Biochemist: The target is the small subunit of bacterial exodeoxyribonuclease VII, and the binder is an 84-residue minibinder.
Target sequence: MSKNINYTEAIVELEGIVSDIENASIGVDELSEKVKRAAELIKFCRSKLTSTEKEVNSILSNLSTEEKPEENPG
Starting binder: NIKKIKKAVKKLKKAAKKLIKKGGSSKKQIIQTLTIIILLLKALKKQVKIYIKKGKSKEAKEVLKEIDEDIEEYKKIGKKIENQ

Structure prediction before any mutation:
Amino acid sequence: MSKNINYTEAIVELEGIVSDIENASIGVDELSEKVKRAAELIKFCRSKLTSTEKEVNSILSNLSTEEKPEENPG
Amino acid sequence: NIKKIKKAVKKLKKAAKKLIKKGGSSKKQIIQTLTIIILLLKALKKQVKIYIKKGKSKEAKEVLKEIDEDIEEYKKIGKKIENQ
């Protein structure tokens, strides 16, 4: 699947980037690319956290509407 | 070339700050990501020090200072979130 990355997978990739950067032989250009990729992954993590919060709020809103007193008194 | 690293660090900083601001209900995930950001910054600091040893560079020293400041900031934030 072309973009089946979730929050956990992003964290795993970030951990791999940490290991790559800790390699004493890494060059300046590779280092800068690794940091840029890490920033993209962090933005992705933020997006996933925001999306999860939005999904929860959506679900709660729907439940409140469906549990209107007249429709679902019990 | 150290300028590329400086720009990348600034991008990382912006992304980290936006993550922290949005860290409402997903405390565990924010802490996980923040811990990794700190590890990234520590690893980056190590590499920047190597570049400084190869020659004097004002830009490399500026990057190092920014990394140190960010590490301390994120440690404090992470500790605060853990204690919530």
Every structure and binding effect here is computed, not measured, and may be wrong. Take a first mutant with three swaps in the binder's helix 1: K4R, L12E and K18E. In the template, K4 only grazes the target's D29 and S32. L12 lies against the target's V35, A38, A39 and I42, and K18 rests on the target's R46, with a hydrogen bond from its own backbone. What happens?

Structural biologist: Predicted binding is weaker, so the template stays as it was. The model gives no reliable placement for any of the three new side chains. A likely contributor is L12E, which puts a negative charge where the target offers mostly hydrophobic side chains, but the three swaps can't be separated here.

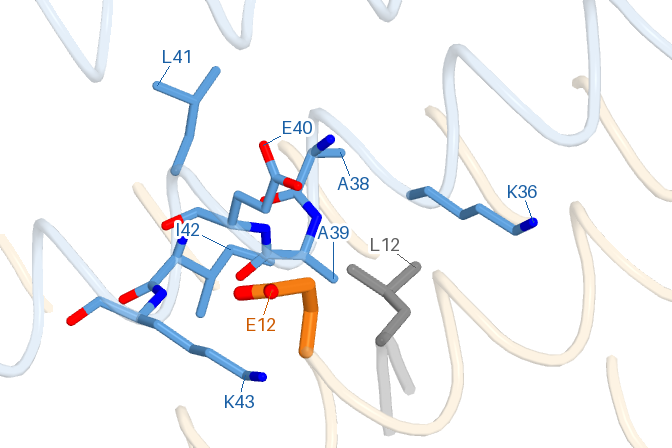
Close-up of L12E, laid onto the earlier design's pose, near the target's A38, A39 and I42, with the old side chain gray, the new one orange and the target's residues blue. Dashes in these pictures mark polar contacts in a single prediction; the text counts only contacts that most of the models share.

Biochemist: Next is Q29R, at the start of helix 2. Q29 touches the target's Y7 and L49, and its backbone hydrogen-bonds to Y7.

Structural biologist: This mutant also has weaker predicted binding, and the template keeps Q29. R29 has no dependable position in the model, so there are no new contacts to explain the loss. The added positive charge may be unwelcome.

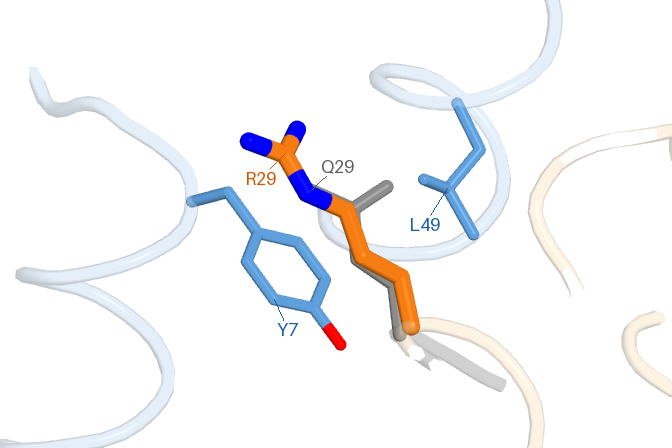
Close-up of Q29R with the target's Y7 and L49.

Biochemist: And Q29V, at the same place? It swaps a polar side chain for a smaller, greasy one beside the same Y7 and L49.

Structural biologist: Weaker again by prediction, and Q29 stays. V29 isn't placed reliably either. Valine has no polar group to offer, which may matter here, but the contacts can't confirm it.

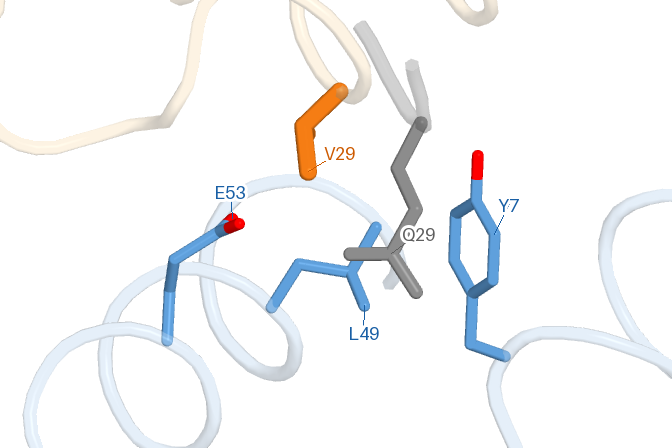
Close-up of Q29V with the target's Y7, L49 and E53.

Biochemist: Move to the middle of helix 1 for A15E. A15 is small and touches only the target's I42.

Structural biologist: Predicted binding is much stronger, and A15E joins the template. E15 now reaches the target's A39, I42 and K43 and forms a salt bridge with the target's R46. An acid facing two basic residues is the probable reason. There are costs: the binder's K18 loses its backbone hydrogen bond to R46 and sits near that residue's matching charge, while the binder's L40 loses I17 and A38.

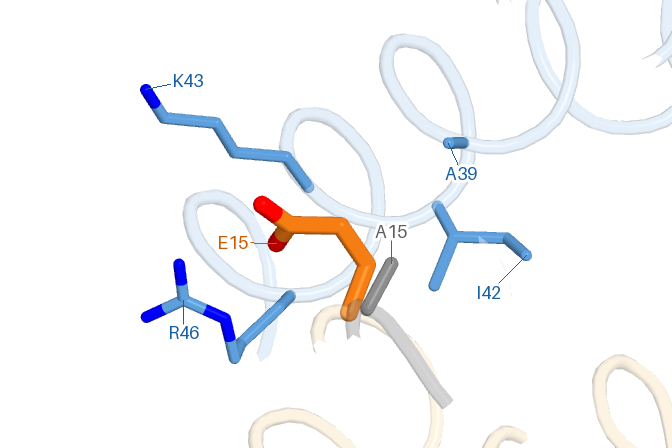
Close-up of A15E, with the old binder laid onto the new pose, near the target's A39, I42, K43 and R46.

Biochemist: In helix 2, the mutant L39R replaces a leucine that touches the target's V18.

Structural biologist: Predicted binding is about the same, so the swap is not carried forward. R39 keeps V18 and adds a salt bridge with the target's E22. Elsewhere, the binder's L40 loses I21 and its Q47 loses I26, which may offset that gain.

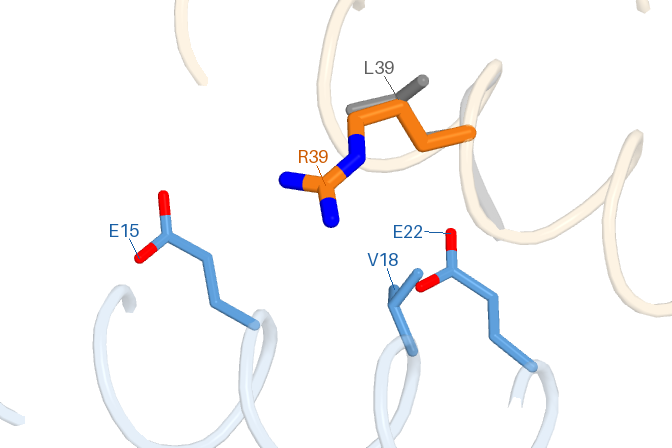
Close-up of L39R with the target's E15, V18 and E22.

Biochemist: Then I37L, also in helix 2, where I37 touches the target's I42. The two side chains are equally greasy and differ only in shape.

Structural biologist: Predicted binding is essentially unchanged, and the template keeps I37. L37 makes no lasting contact with the target, and the binder's L12 also loses I42. Those losses would suggest some penalty, so the contacts don't explain the result.

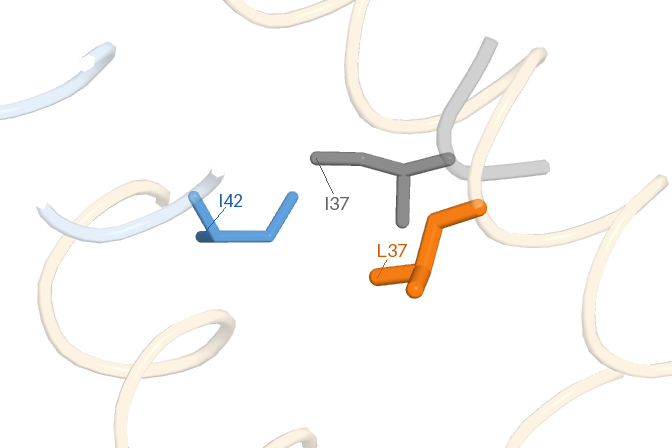
Close-up of I37L with the target's I42.

Biochemist: I20L makes the same kind of exchange in helix 1. I20 is at the edge of things, only brushing the target's I59 and L63.

Structural biologist: Here predicted binding is much weaker, and I20 stays. L20 has no lasting target contact. The binder's L12 loses V35 and A38, and its E15 loses A39, although L40 regains A38. Isoleucine and leucine match in size and polarity, so the contacts show what changes but not why.

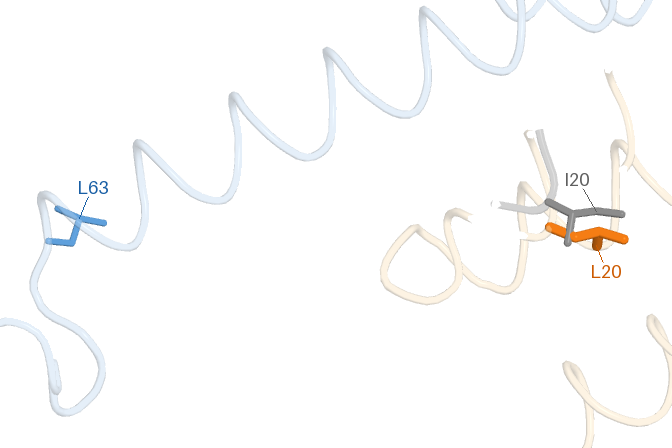
Close-up of I20L with the target's L63.

Biochemist: S26F is in the loop between helices 1 and 2. S26 touches the target's L49 and hydrogen-bonds to the backbone of T50.

Structural biologist: Predicted binding is stronger, and F26 enters the template. It gives up the hydrogen bond but keeps L49 and adds the target's T52 and E53. The binder's K22 also gains a salt bridge with E53. The large aromatic ring probably helps by covering more of the target than serine can.

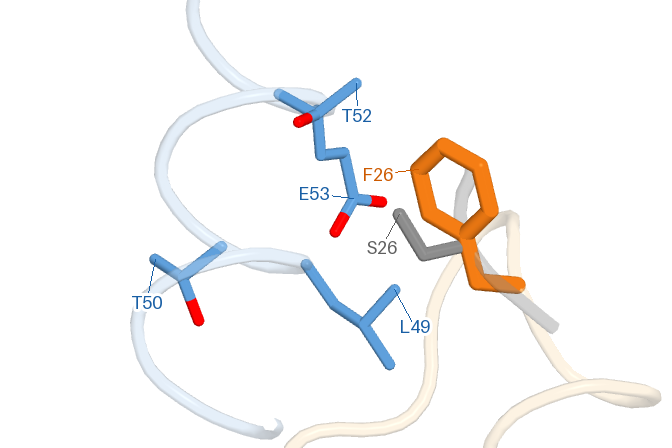
Close-up of S26F with the target's L49, T50, T52 and E53.

Biochemist: What about A43L in helix 2? A43 is a small residue against the target's I21 and E22.

Structural biologist: Predicted binding is much weaker, and the template keeps A43. L43 holds both contacts and adds V18, yet the whole binder moves on the target. Its I5 loses L31 and S32, and its L12 loses A38. The extra bulk is probably more than this spot can take.

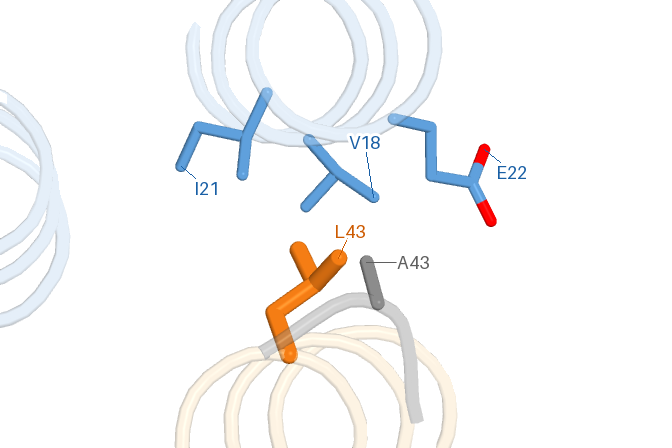
Close-up of A43L with the target's V18, I21 and E22.

Biochemist: Now a triple mutant: K18E in helix 1, with T33L and L39R in helix 2. K18 lies on the target's R46, positive against positive. T33 hydrogen-bonds to the target's Y7, and L39 makes slight contact with V18.

Structural biologist: Predicted binding is stronger, and all three swaps join the template. E18 still lies on R46, now with opposite charge. L33 trades the hydrogen bond for contacts with the target's I42 and C45, and R39 touches V18 and pairs with E22. The binder's K22 gains a backbone hydrogen bond to T50, but L12 loses A38 and I42, and E15 loses its salt bridge with R46. Better charge matching is a plausible reason, though the credit can't be divided among the three.

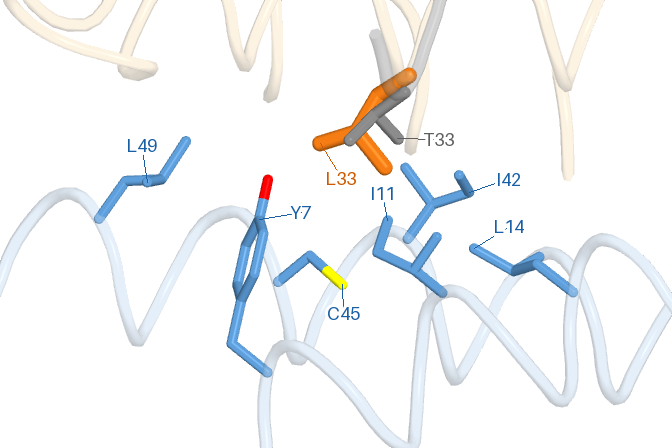
Close-up of T33L with the target's Y7, I11, L14, I42, C45 and L49.

Biochemist: Another triple: I5V in helix 1, with L33Y and Y51E in helix 2. I5 touches the target's L31 and S32, L33 touches I42 and C45, and Y51 touches V28.

Structural biologist: Predicted binding is much weaker, so none of these is kept. V5 retains only S32. Y33 reaches the target's Y7, I11, L14 and C45 but loses I42, while E51 still touches V28. The binder's S25 loses its hydrogen bonds to E53, and K22 loses its own to T50. Smaller or more polar side chains at greasy contacts may contribute, but no single swap can be blamed.

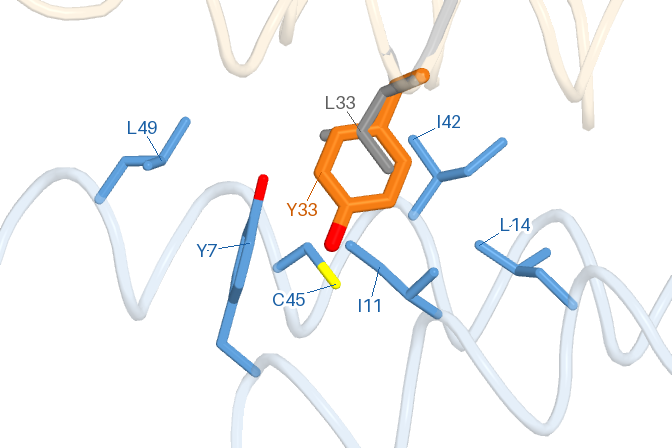
Close-up of L33Y with the target's Y7, I11, L14, I42, C45 and L49.

Biochemist: G23A is in the loop after helix 1. G23 comes only marginally near the target's R46, L49 and E53.

Structural biologist: Predicted binding is much weaker, and the glycine stays. A23 has no lasting target contact. The backbone hydrogen bonds from the binder's K22 to T50 and from S25 to E53 disappear, despite a regained salt bridge between the binder's E15 and R46. Glycine is unusually flexible, so even one added methyl group may disturb this loop.

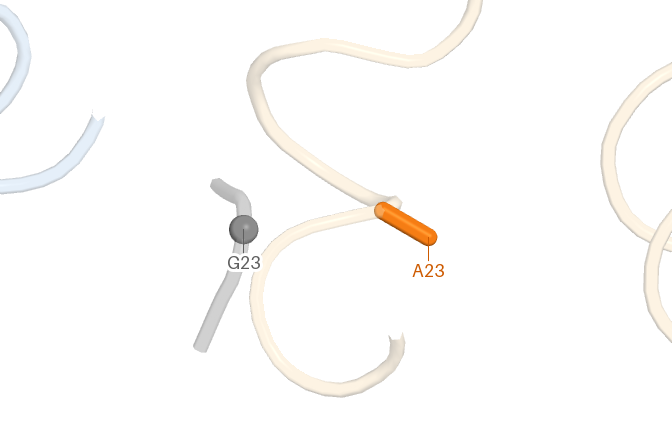
Close-up of G23A, with the old binder laid onto the new pose and no target residue close enough to be drawn.

Biochemist: E15D keeps the negative charge in helix 1 but shortens the side chain. E15 touches the target's A39, I42 and K43.

Structural biologist: Predicted binding is much weaker, and E15 stays. D15 touches only K43. The binder's A8 loses S32 and K36, and its K11 loses a salt bridge with the target's E40. The shorter side chain probably can't cover the same ground, so charge alone seems insufficient.

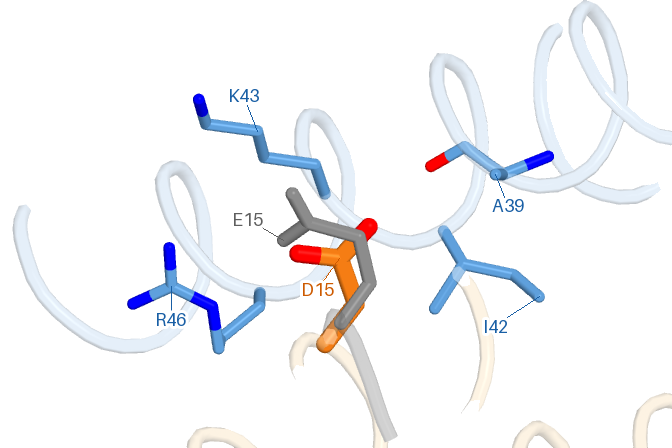
Close-up of E15D with the target's A39, I42, K43 and R46.

Biochemist: Consider A8L in helix 1 together with K56G in the second loop and I77T in helix 3. A8 touches the target's S32, V35 and K36; the other two residues don't meet the target.

Structural biologist: Predicted binding is about the same, and the template is unchanged. L8 touches the same three residues, and G56 and T77 remain away from the target. The binder's E15 regains its salt bridge with R46 but loses A39, and K22 loses its hydrogen bond to T50. Those changes may balance out.

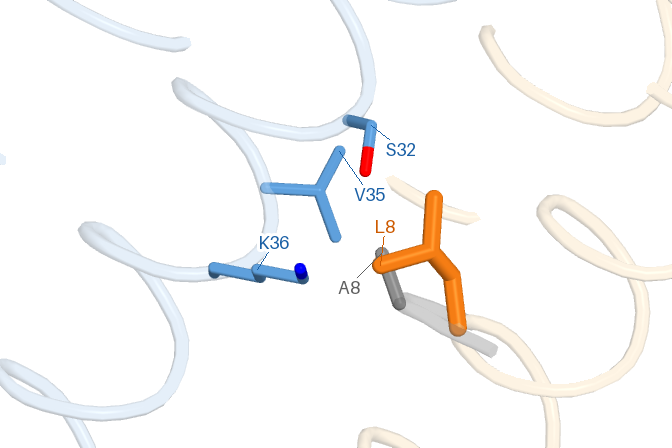
Close-up of A8L with the target's S32, V35 and K36.

Biochemist: K11L removes a charge from helix 1. K11 touches the target's A39 and forms a salt bridge with E40.

Structural biologist: Predicted binding barely changes, so K11 remains. L11 gives up the salt bridge but touches K36 as well as A39. The binder's E15 regains its pairing with R46, which may help compensate.

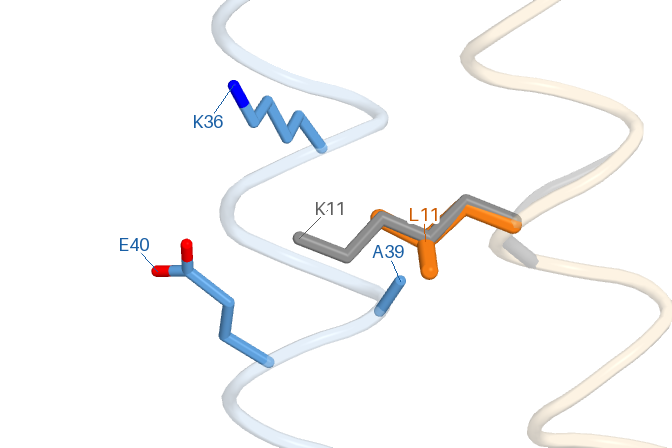
Close-up of K11L with the target's K36, A39 and E40.

Biochemist: Back to position 29 with Q29E, which keeps the size but adds a negative charge. In this template Q29 touches the target's Y7 and L49.

Structural biologist: There is no real change in predicted binding, and Q29 stays. E29 keeps both contacts, while the binder's I36 loses L14. Similar size and polarity probably make this an easy exchange.

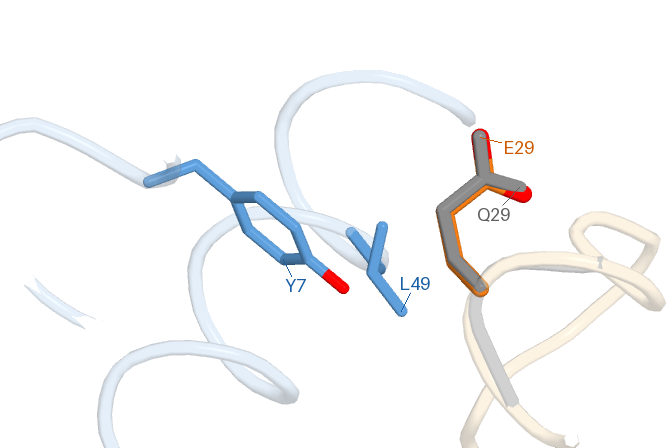
Close-up of Q29E with the target's Y7 and L49.

Biochemist: And A8L by itself, against the same S32, V35 and K36?

Structural biologist: Predicted binding holds level, and A8 is retained. L8 keeps S32 and V35 but not K36. The binder's K22 gains a salt bridge with E53, while K11 loses its own with E40. The larger side chain fits but brings no clear benefit.

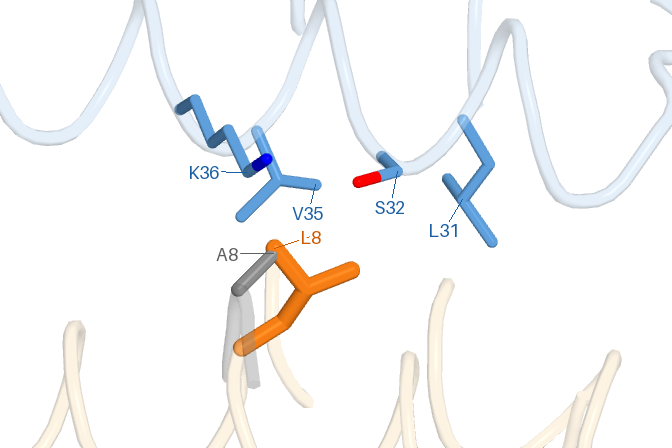
Close-up of A8L with the target's L31, S32, V35 and K36.

Biochemist: K76E reverses a charge in helix 3, where K76 has no lasting contact with the target.

Structural biologist: Predicted binding is unaffected, and the template keeps K76. E76 doesn't meet the target either, which probably explains the indifference.

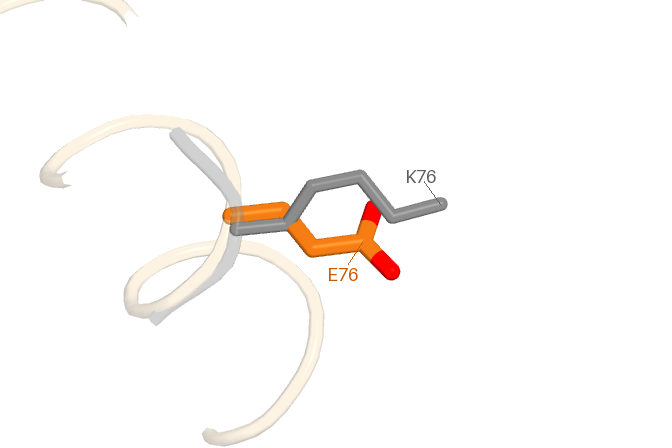
Close-up of K76E, with no target residue close enough to be drawn.

Biochemist: L40K puts a positive charge in the middle of helix 2, where L40 touches the target's V18.

Structural biologist: Predicted binding is much weaker, and L40 stays. The model finds no trustworthy position for K40. A charged side chain is probably a poor replacement for leucine beside a hydrophobic residue.

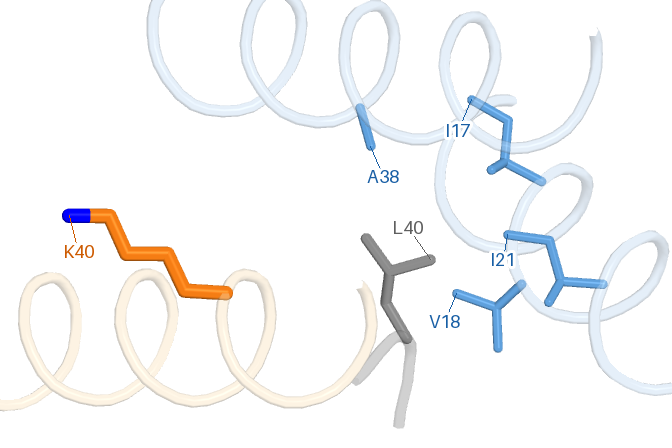
Close-up of L40K, laid onto the earlier design's pose, near the target's I17, V18, I21 and A38.

Biochemist: Which design stands as the overall best?

Structural biologist: The template carrying A15E, S26F, K18E, T33L and L39R. Its predicted binding is much stronger than the starting design's.
Best binder: NIKKIKKAVKKLKKEAKELIKKGGSFKKQIIQLLTIIIRLLKALKKQVKIYIKKGKSKEAKEVLKEIDEDIEEYKKIGKKIENQ

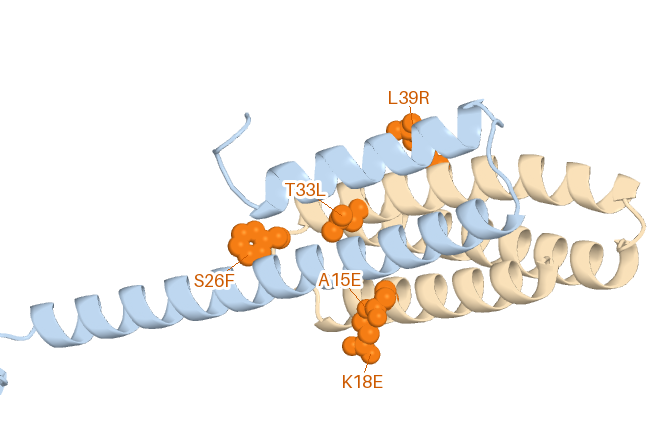
The whole final complex, with the target pale blue, the binder pale orange and the side chains that differ from the start as orange spheres.

Biochemist: So what does this target want from a binder?

Structural biologist: The predictions favor two binder helices with a greasy core and well-placed charges. Position 40 needs a hydrophobic side chain such as leucine against the target's V18; lysine there is costly. L12, L33 and L44 also meet hydrophobic parts of the target, but swaps at 12 and 33 were tried only in combination, and 44 was never changed.

Position 15 favors glutamate near the target's K43 and R46. Alanine lacks the charge, and aspartate seems too short. Glutamate at 18 and arginine at 39 suit the target's R46 and E22, with less certainty: K18E appears only in combinations, one weaker and one stronger, and L39R alone changes little.

In the loop, position 26 favors a large aromatic over L49, T52 and E53, while 23 should stay glycine. Position 43 should stay small, and isoleucine is the safer choice at 20. Position 29 accepts glutamine or glutamate; arginine and valine both look worse there, though they were tried only in the starting design. Positions 8, 11 and 37 tolerate the swaps tried, so they offer room for change but little expected gain.